The binder covers a patch of helices and loops on a DUF1871 domain-containing protein from Bacteroidales, where hydrophobic side chains lie among acidic ones. The binder is a nanobody (VHH), and each chain is numbered sequentially, without an antibody numbering scheme. All structures and outcomes here are computed from models of the interface, not measured.

Target sequence: MDKVSEDINHILAKWDPIGVGENIATDEYKGYIPMILHLLPNRQELMEYLENVLMNEMGLDYNSNNKNHLYDLQKICNSLIEIYQNHKK

Starting binder, the first parent sequence: EVQLVESGGGVVQPGGSLRLSCAASGFTPRSYHLYWYRQAAGIERELIATIPKNKKELYVDSVKGRFTISRDNSENTMYLQMNSLRAEDTGLYYCARREFFSGRKVYWGQGTLVTVSS

A model of the two together, with the target as the first chain:
Amino acid sequence: MDKVSEDINHILAKWDPIGVGENIATDEYKGYIPMILHLLPNRQELMEYLENVLMNEMGLDYNSNNKNHLYDLQKICNSLIEIYQNHKK
Amino acid sequence: EVQLVESGGGVVQPGGSLRLSCAASGFTPRSYHLYWYRQAAGIERELIATIPKNKKELYVDSVKGRFTISRDNSENTMYLQMNSLRAEDTGLYYCARREFFSGRKVYWGQGTLVTVSS
């Protein structure tokens, strides 16, 4: 796995929205990395993709009208965009 | 009201098998990520397996290959098939549903006791 994908995976595993714990988290979210890379750095498309994953694949009770849920996801998207921009340098 | 009720625990010899059930009410369980945890004496509860809405089940390394999580959509029931049981598997087993977000509430069942006697 290349460096940018490793950095993305570290963000996703630390976030661990399912709550599976560190051992499982390091592998659980790798499948989302190709689409994340494709959508970066587009914040809106990335947000929409991740909202769909949380609600429809994982089955979490994420709600974009809940400001705390939205803020949590926005922080992750900001971190992913920052990684992407740093690697473009 | 969200309720989860575990059953199927008991005493079994090492190498034996048990099947645990988790009956859910107050929500549509097939729409939610569901979890099995266990707690041995003197230890915090630990995650052992999860079943997502539309994705592959997950297991911690200590149970991988021995335990199988599943659900029965027609009965609103989640199961944990436990094979090749070991003394270390002794503990109180809980099914759970977790809310999304930091500081998240967890809806717990009362637990079902599994004793693997050597």
């Amino acid at each position: 796995m290349d460096k940018v994908s490793e950095d993305i995976n570290h963000i996703l595993a630390k976030w661990d929205p399912i709550g599976v714990g560190e051992n499982i988290a390091t592998d659980e979210y790798k499948g989302y990395i190709p689409m994340i890379l494709h959508l970066l750095p587009n914040r809106q498309e990335l947000m929409e993709y991740l909202e769909n994953v949380l609600m429809n694949e994982m089955g979490l009770d994420y709600n974009s009208n809940n400001k705390n849920h939205l803020y949590d996801l926005q922080k992750i998207c900001n971190s992913l965009i920052e990684i992407y921009q740093n690697h473009k340098k | 009201e969200v309720q989860l009720v575990e059953s199927g625990g008991g005493v079994v010899q090492p190498g034996g098998s048990l099947r645990l059930s988790c009956a859910a009410s107050g929500f549509t369980p097939r729409s939610y990520h569901l979890y099995w945890y266990r707690q041995a004496a003197g230890i915090e509860r630990e995650l052992i397996a999860t079943i997502p809405k539309n994705k592959k089940e997950l297991y911690v390394d200590s149970v991988k290959g021995r335990f199988t999580i599943s659900r029965d959509n027609s009965e609103n029931t989640m199961y944990l098939q436990m094979n090749s049981l070991r003394a270390e598997d002794t503990g109180l087993y809980y099914c759970a549903r977790r809310e999304f977000f930091s500081g998240r509430k967890v809806y717990w069942g009362q637990g079902t006791l599994v004793t693997v006697s050597s």

## Design 1: K53Y and K55Y

Two CDR2 lysines become tyrosines. Lys53 rests against target Asn56 and Gly59 and shares a backbone hydrogen bond with Met58, while Lys55 touches target Tyr32. Predicted affinity is lower than for the parent sequence. No reliable complex emerges, and neither substitution can be blamed alone.

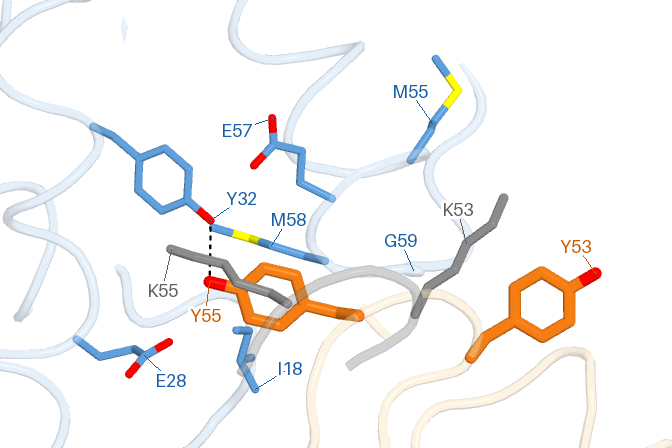
K53Y and K55Y near target Tyr32, Met58 and Gly59, with old side chains gray, new ones orange and target residues blue. These views use one predicted model apiece and draw its polar contacts as dashes; the text goes by what most predictions agree on, which may be fewer bonds.

## Design 2: L58R

Arginine replaces CDR2 Leu58, which lies against target Ile24 and Glu28. The design scores below the parent sequence, and its placement is uncertain. Although arginine could pair with the glutamate, leucine's hydrophobic contact may be worth more.

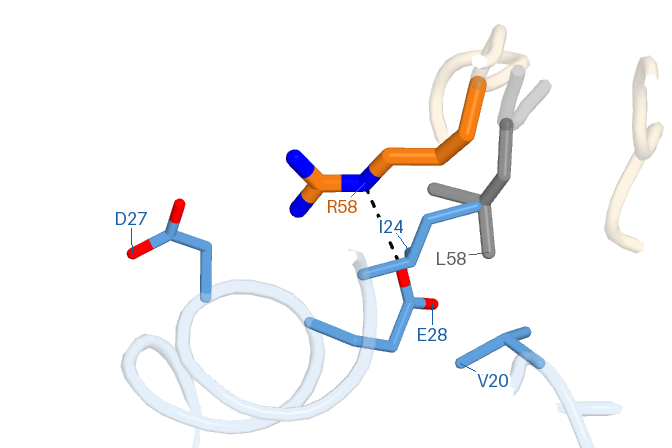
L58R beside target Val20, Ile24 and Glu28.

## Design 3: K53H

Binder Lys53, which runs along target Asn56, Met58 and Gly59, becomes histidine. This design is predicted to bind much more weakly. Its contacts are unresolved, but a ring may fit less easily than a flexible chain where the two backbones meet.

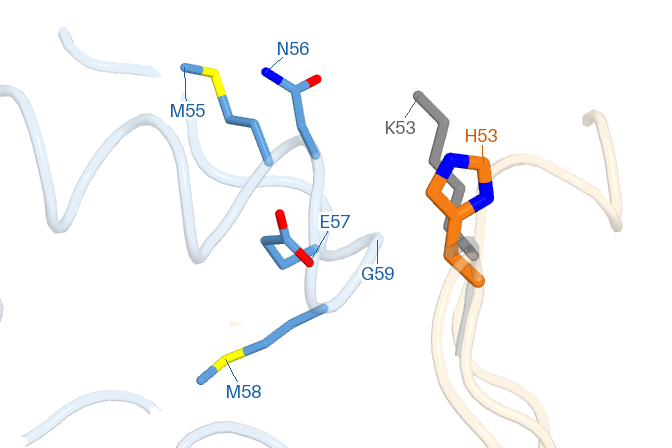
K53H along target Met55 to Gly59.

## Design 4: Y59D and F100I

Binder Tyr59 has no consistent target contact. CDR3 Phe100 sits among target Trp15, Pro17, Leu54, Leu60, Tyr62 and His69, with its backbone hydrogen-bonded to Asp61. With both replaced, binding is far less likely, by the model, and no dependable pose is found. Isoleucine may fill this hydrophobic pocket poorly, though Y59D could also explain the loss.

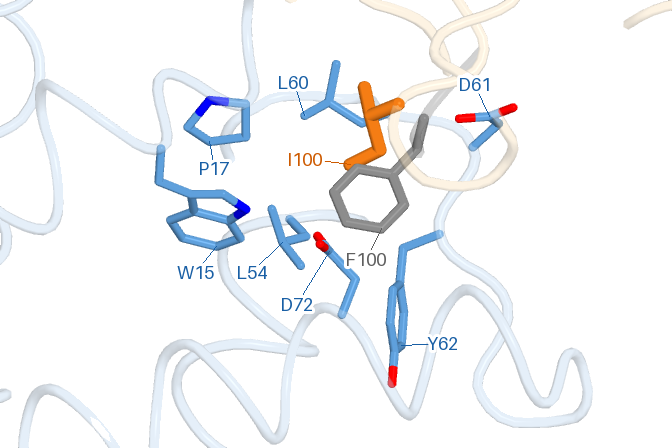
F100I among target Trp15, Leu54, Leu60 and Tyr62.

## Design 5: R97W

Tryptophan replaces CDR3 Arg97, which forms a salt bridge with target Asp61. Predicted affinity is much lower, and the model cannot place the binder reliably. Either the lost charge or the added bulk could be responsible.

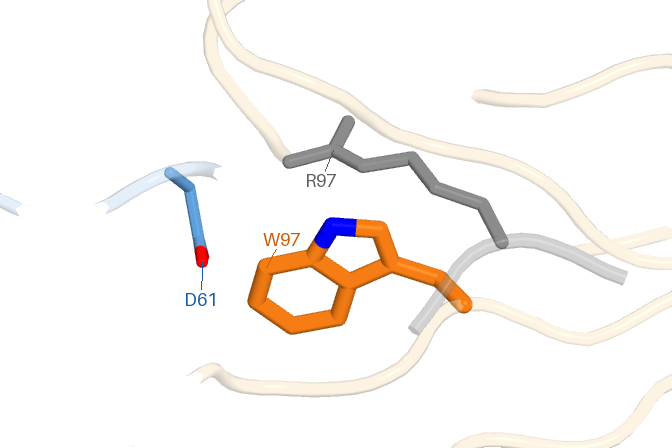
R97W next to target Asp61.

## Design 6: Y32H and F100D

CDR1 Tyr32 only grazes target Gly59 and Asp61, whereas Phe100 occupies the hydrophobic pocket. The double substitution scores below the parent sequence. The new contacts are unknown; exchanging a buried ring for a charge is a plausible cost, but it cannot be separated from Y32H.

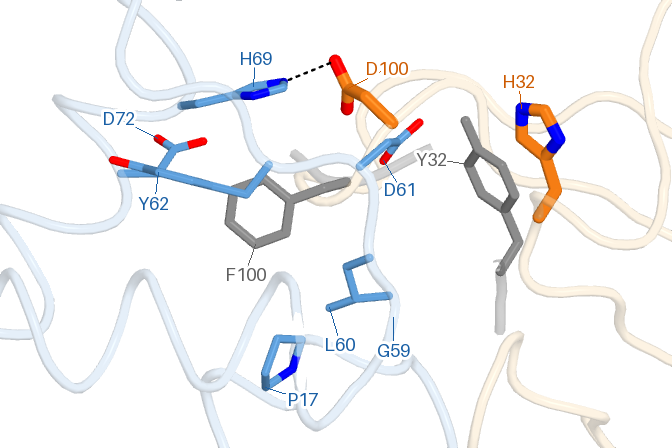
Y32H and F100D with target Gly59, Asp61, Tyr62 and His69.

## Design 7: Y59N

Binder Tyr59, with no steady partner on the target, now changes alone. The design is predicted to bind far more weakly and has no trustworthy pose. Interface contacts do not explain this, though the tyrosine may support the nanobody's own structure around CDR2.

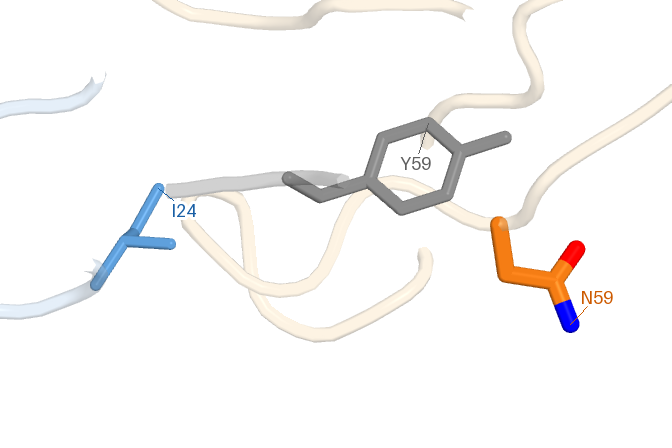
Y59N near target Ile24, with the variant superimposed on the parent's pose.

## Design 8: R97S

A small serine takes the place of Arg97, the salt-bridge partner of target Asp61. By the model, this design is much less likely to bind, and its position is unresolved. Since small and bulky replacements both do badly, losing the arginine and its charge pair is the likelier shared cause.

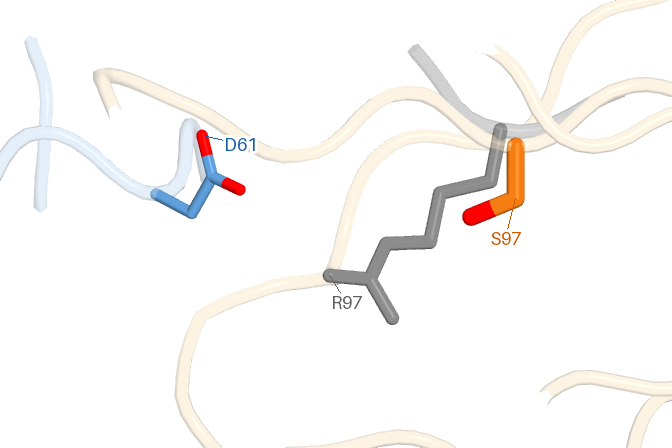
R97S near target Asp61, with the variant overlaid on the parent's pose.

## Design 9: Y59F and R104Q

Binder Tyr59, which lacks a stable target contact, loses its hydroxyl. CDR3 Arg104, hydrogen-bonded to the backbone of target Pro17, becomes glutamine. Predicted affinity is lower. No clear complex forms in the model; the shorter glutamine may miss that backbone, but the hydroxyl could matter too.

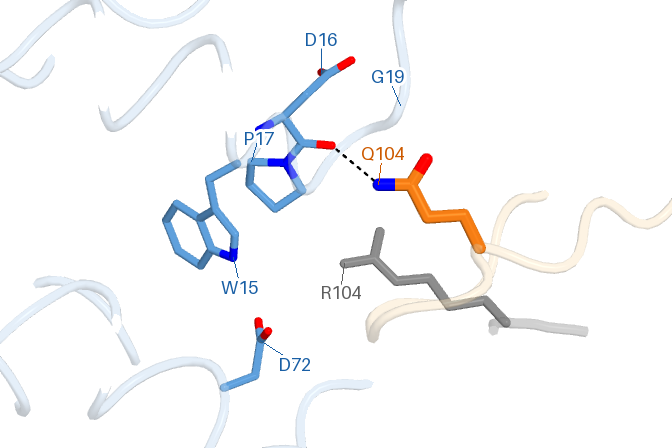
R104Q near target Trp15, Pro17 and Asp72.

## Design 10: H33A

CDR1 His33 is cut back to alanine. It touches target Ile18, Met58 and Leu60 and hydrogen-bonds to the backbones of Met58 and Gly59. The design is predicted to bind much more tightly and becomes the parent sequence.

Ala33 keeps only the backbone bond to target Gly59. Elsewhere, binder Tyr32, Asn54 and Lys55 gain contacts with target Asp61, Glu57 and Ile18, respectively. Binder Leu58 leaves target Ile24, and Arg104 loses its bond to target Pro17. Despite its contacts, histidine may have crowded the interface, so that removing it lets the neighboring loops settle.

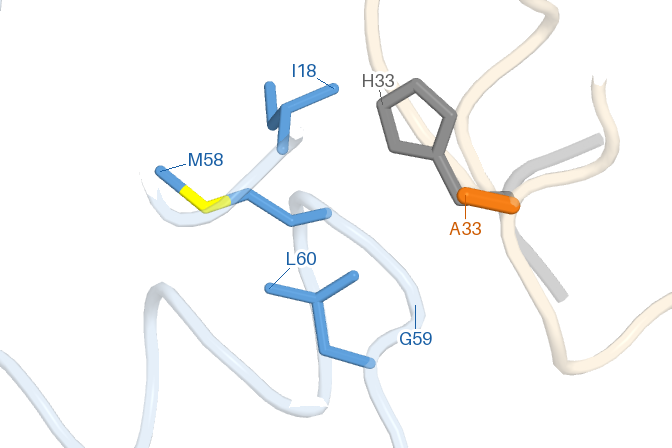
H33A facing target Ile18, Met58, Gly59 and Leu60.

## Design 11: E99G and F100D

Binder Glu99 lies against target Asp61, a like charge, and Phe100 fills the hydrophobic pocket. With glycine and aspartate in their places, predicted affinity is about unchanged, and the parent sequence is kept.

Gly99 hardly reaches target Asp61, while Asp100 keeps the backbone bond to it and hydrogen-bonds to target His69. Binder Phe101 gains contacts with target Trp15, Leu54 and Leu60. This neighboring ring appears to take over the pocket, which, along with reduced repulsion at position 99, may offset losing Phe100.

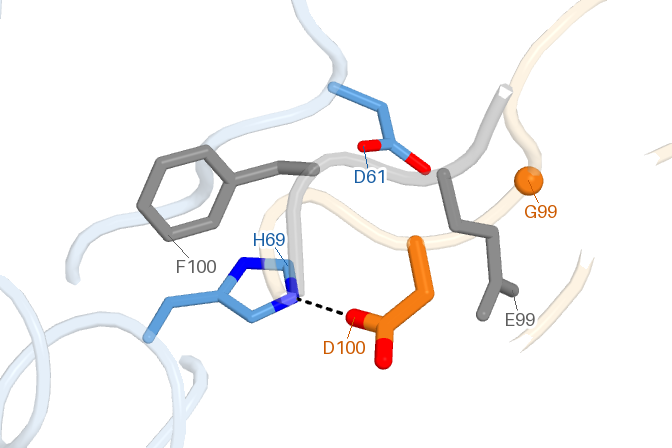
E99G and F100D by target Asp61 and His69, with the old binder superimposed on the new pose.

## Design 12: K55G and E99P

Binder Lys55 now touches target Ile18, Glu57 and Met58, forms a salt bridge with Glu28 and hydrogen-bonds to the target's Tyr32. Binder Glu99 adjoins target Asp61. Replacing both gives a design that scores far below the parent sequence, with no reliable placement. Glycine gives up the lysine's side-chain interactions and proline may distort CDR3, so either could be at fault.

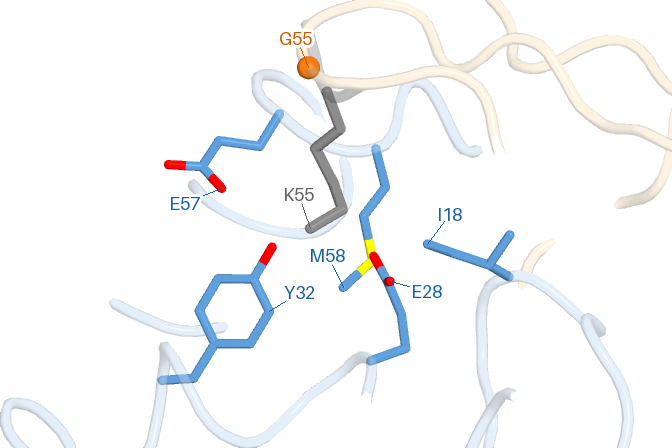
K55G near target Ile18, Glu28 and Tyr32, with the variant overlaid on the parent's pose.

## Design 13: Y35F and K53P

Binder Tyr35 rests on target Ile18 and hydrogen-bonds to its backbone, while Lys53 pairs with the backbone of target Met58. Predicted affinity is much lower with the two substitutions.

Phe35 still touches Ile18, and Pro53 lies against target Glu57, Met58 and Gly59, but both hydrogen bonds disappear. Binder Asn54, Lys55 and Phe100 also lose some packing. Phenylalanine has no hydroxyl and proline no backbone NH, so the missing donors are a likely cause, in unknown shares.

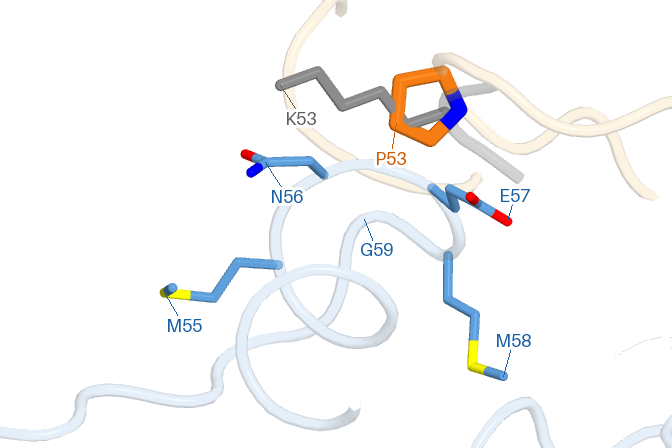
K53P alongside target Glu57, Met58 and Gly59.

## Design 14: S31F and F100S

CDR1 Ser31, which just brushes target Gly59, gains a ring, and the pocket-filling Phe100 loses one. The model makes this design far less likely to bind.

Phe31 still only brushes Gly59, and Ser100 scarcely meets target Asp61. Binder Phe101 picks up target Tyr62, apparently too little compensation. Serine also lacks the hydrogen bonds that aspartate makes in design 11, though a cost from S31F cannot be excluded.

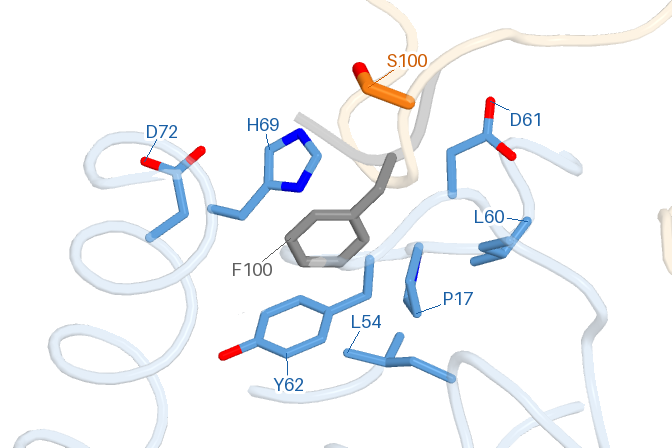
F100S with target Leu54, Leu60, Asp61 and Tyr62.

## Design 15: P52Y and F100D

CDR2 Pro52, which touches target Met58, becomes tyrosine, and Phe100 in the pocket becomes aspartate. Predicted affinity is much higher, and both substitutions join H33A in the parent sequence.

Tyr52 spans target Ile18 and Met58 and hydrogen-bonds to Glu28. Asp100 touches target Asp61 and hydrogen-bonds to His69, with binder Phe101 in the pocket. Binder Lys56 gains a salt bridge to target Glu28, and Leu58 meets target Val20 and Ile24, while binder Tyr32, Asn54 and Lys55 give up contacts. Tyrosine suits this mixed hydrophobic and acidic spot and may drive the gain, since earlier F100D designs bring none, but P52Y is never tested alone.

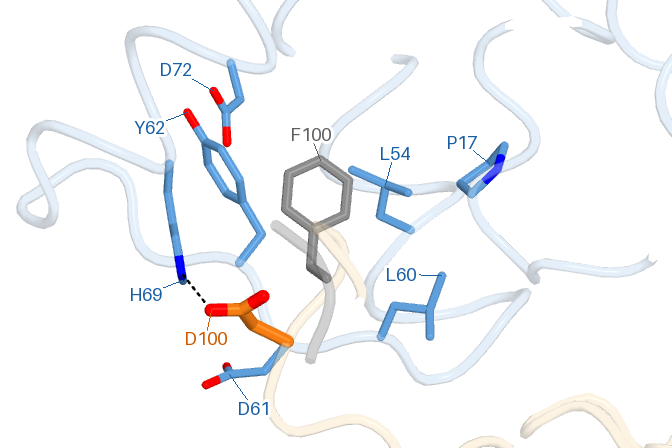
F100D with target Asp61, Tyr62 and His69.

## Design 16: Y32F and F101T

Binder Tyr32 skims target Met58, Gly59 and Asp61. Phe101 nestles among target Trp15, Leu54, Leu60, Tyr62, His69, Asp72 and Leu73 and pairs with the backbone of Asp61. The design scores far below the parent sequence.

Thr101 reaches only target Pro17, Leu54 and Leu60. Target Asp61 gains packing from binder Phe32 and a salt bridge from Arg97 but loses packing from Asp100, and binder Lys53 loses its backbone bond to target Glu57. Threonine is probably too small for the pocket, although Y32F may contribute.

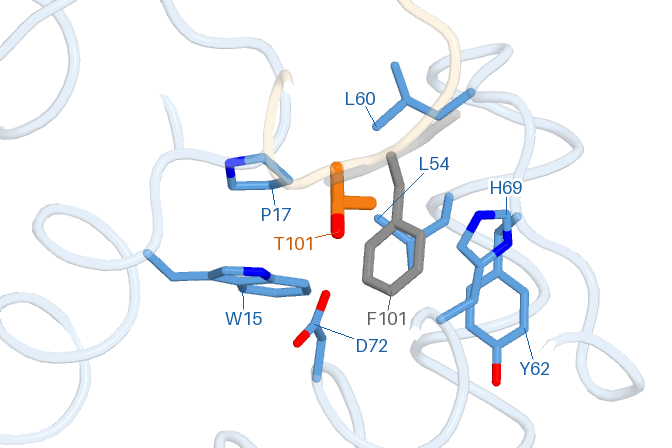
F101T among target Trp15, Pro17, Leu54 and Leu60.

## What the predictions favor

Design 15 is the best overall. It carries H33A, P52Y and F100D and is predicted to bind much more tightly than the starting binder, with a confidently modelled interface.

Final sequence: EVQLVESGGGVVQPGGSLRLSCAASGFTPRSYALYWYRQAAGIERELIATIYKNKKELYVDSVKGRFTISRDNSENTMYLQMNSLRAEDTGLYYCARREDFSGRKVYWGQGTLVTVSS

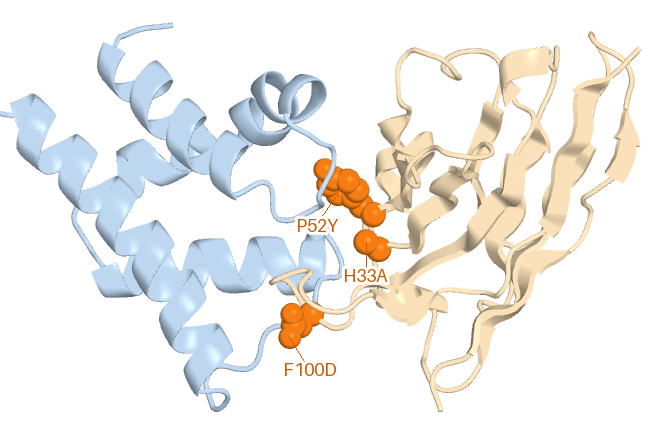
The final complex, with the target pale blue, the binder pale orange and side chains that differ from the start as orange spheres.

The predictions favor an aromatic ring in the pocket formed by target Trp15, Leu54, Leu60 and Tyr62. When binder Phe101 supplies it, position 100 can be an aspartate bonded to target His69. They also favor a small residue at binder position 33, the only gain traced to a single substitution, and probably tyrosine at 52 to link target Ile18, Met58 and Glu28.

Around these, binder Tyr35 offers a hydroxyl to the backbone of target Ile18, and binder positions 53 and 54 pair with the backbone of target Glu57 and Met58. The binder's hydrophobic Leu47, Leu58 and Val60 cover target Val20 and Ile24, while its Lys56 and Arg104 balance target Glu28 and Asp72.

In the starting background, the models disfavor histidine at binder position 53, arginine at 58, asparagine at 59 and the loss of Arg97. On the less direct evidence of paired substitutions, they also argue against proline at 53 or 99, glycine at 55, removing the Tyr35 hydroxyl, and leaving the hydrophobic pocket without a ring.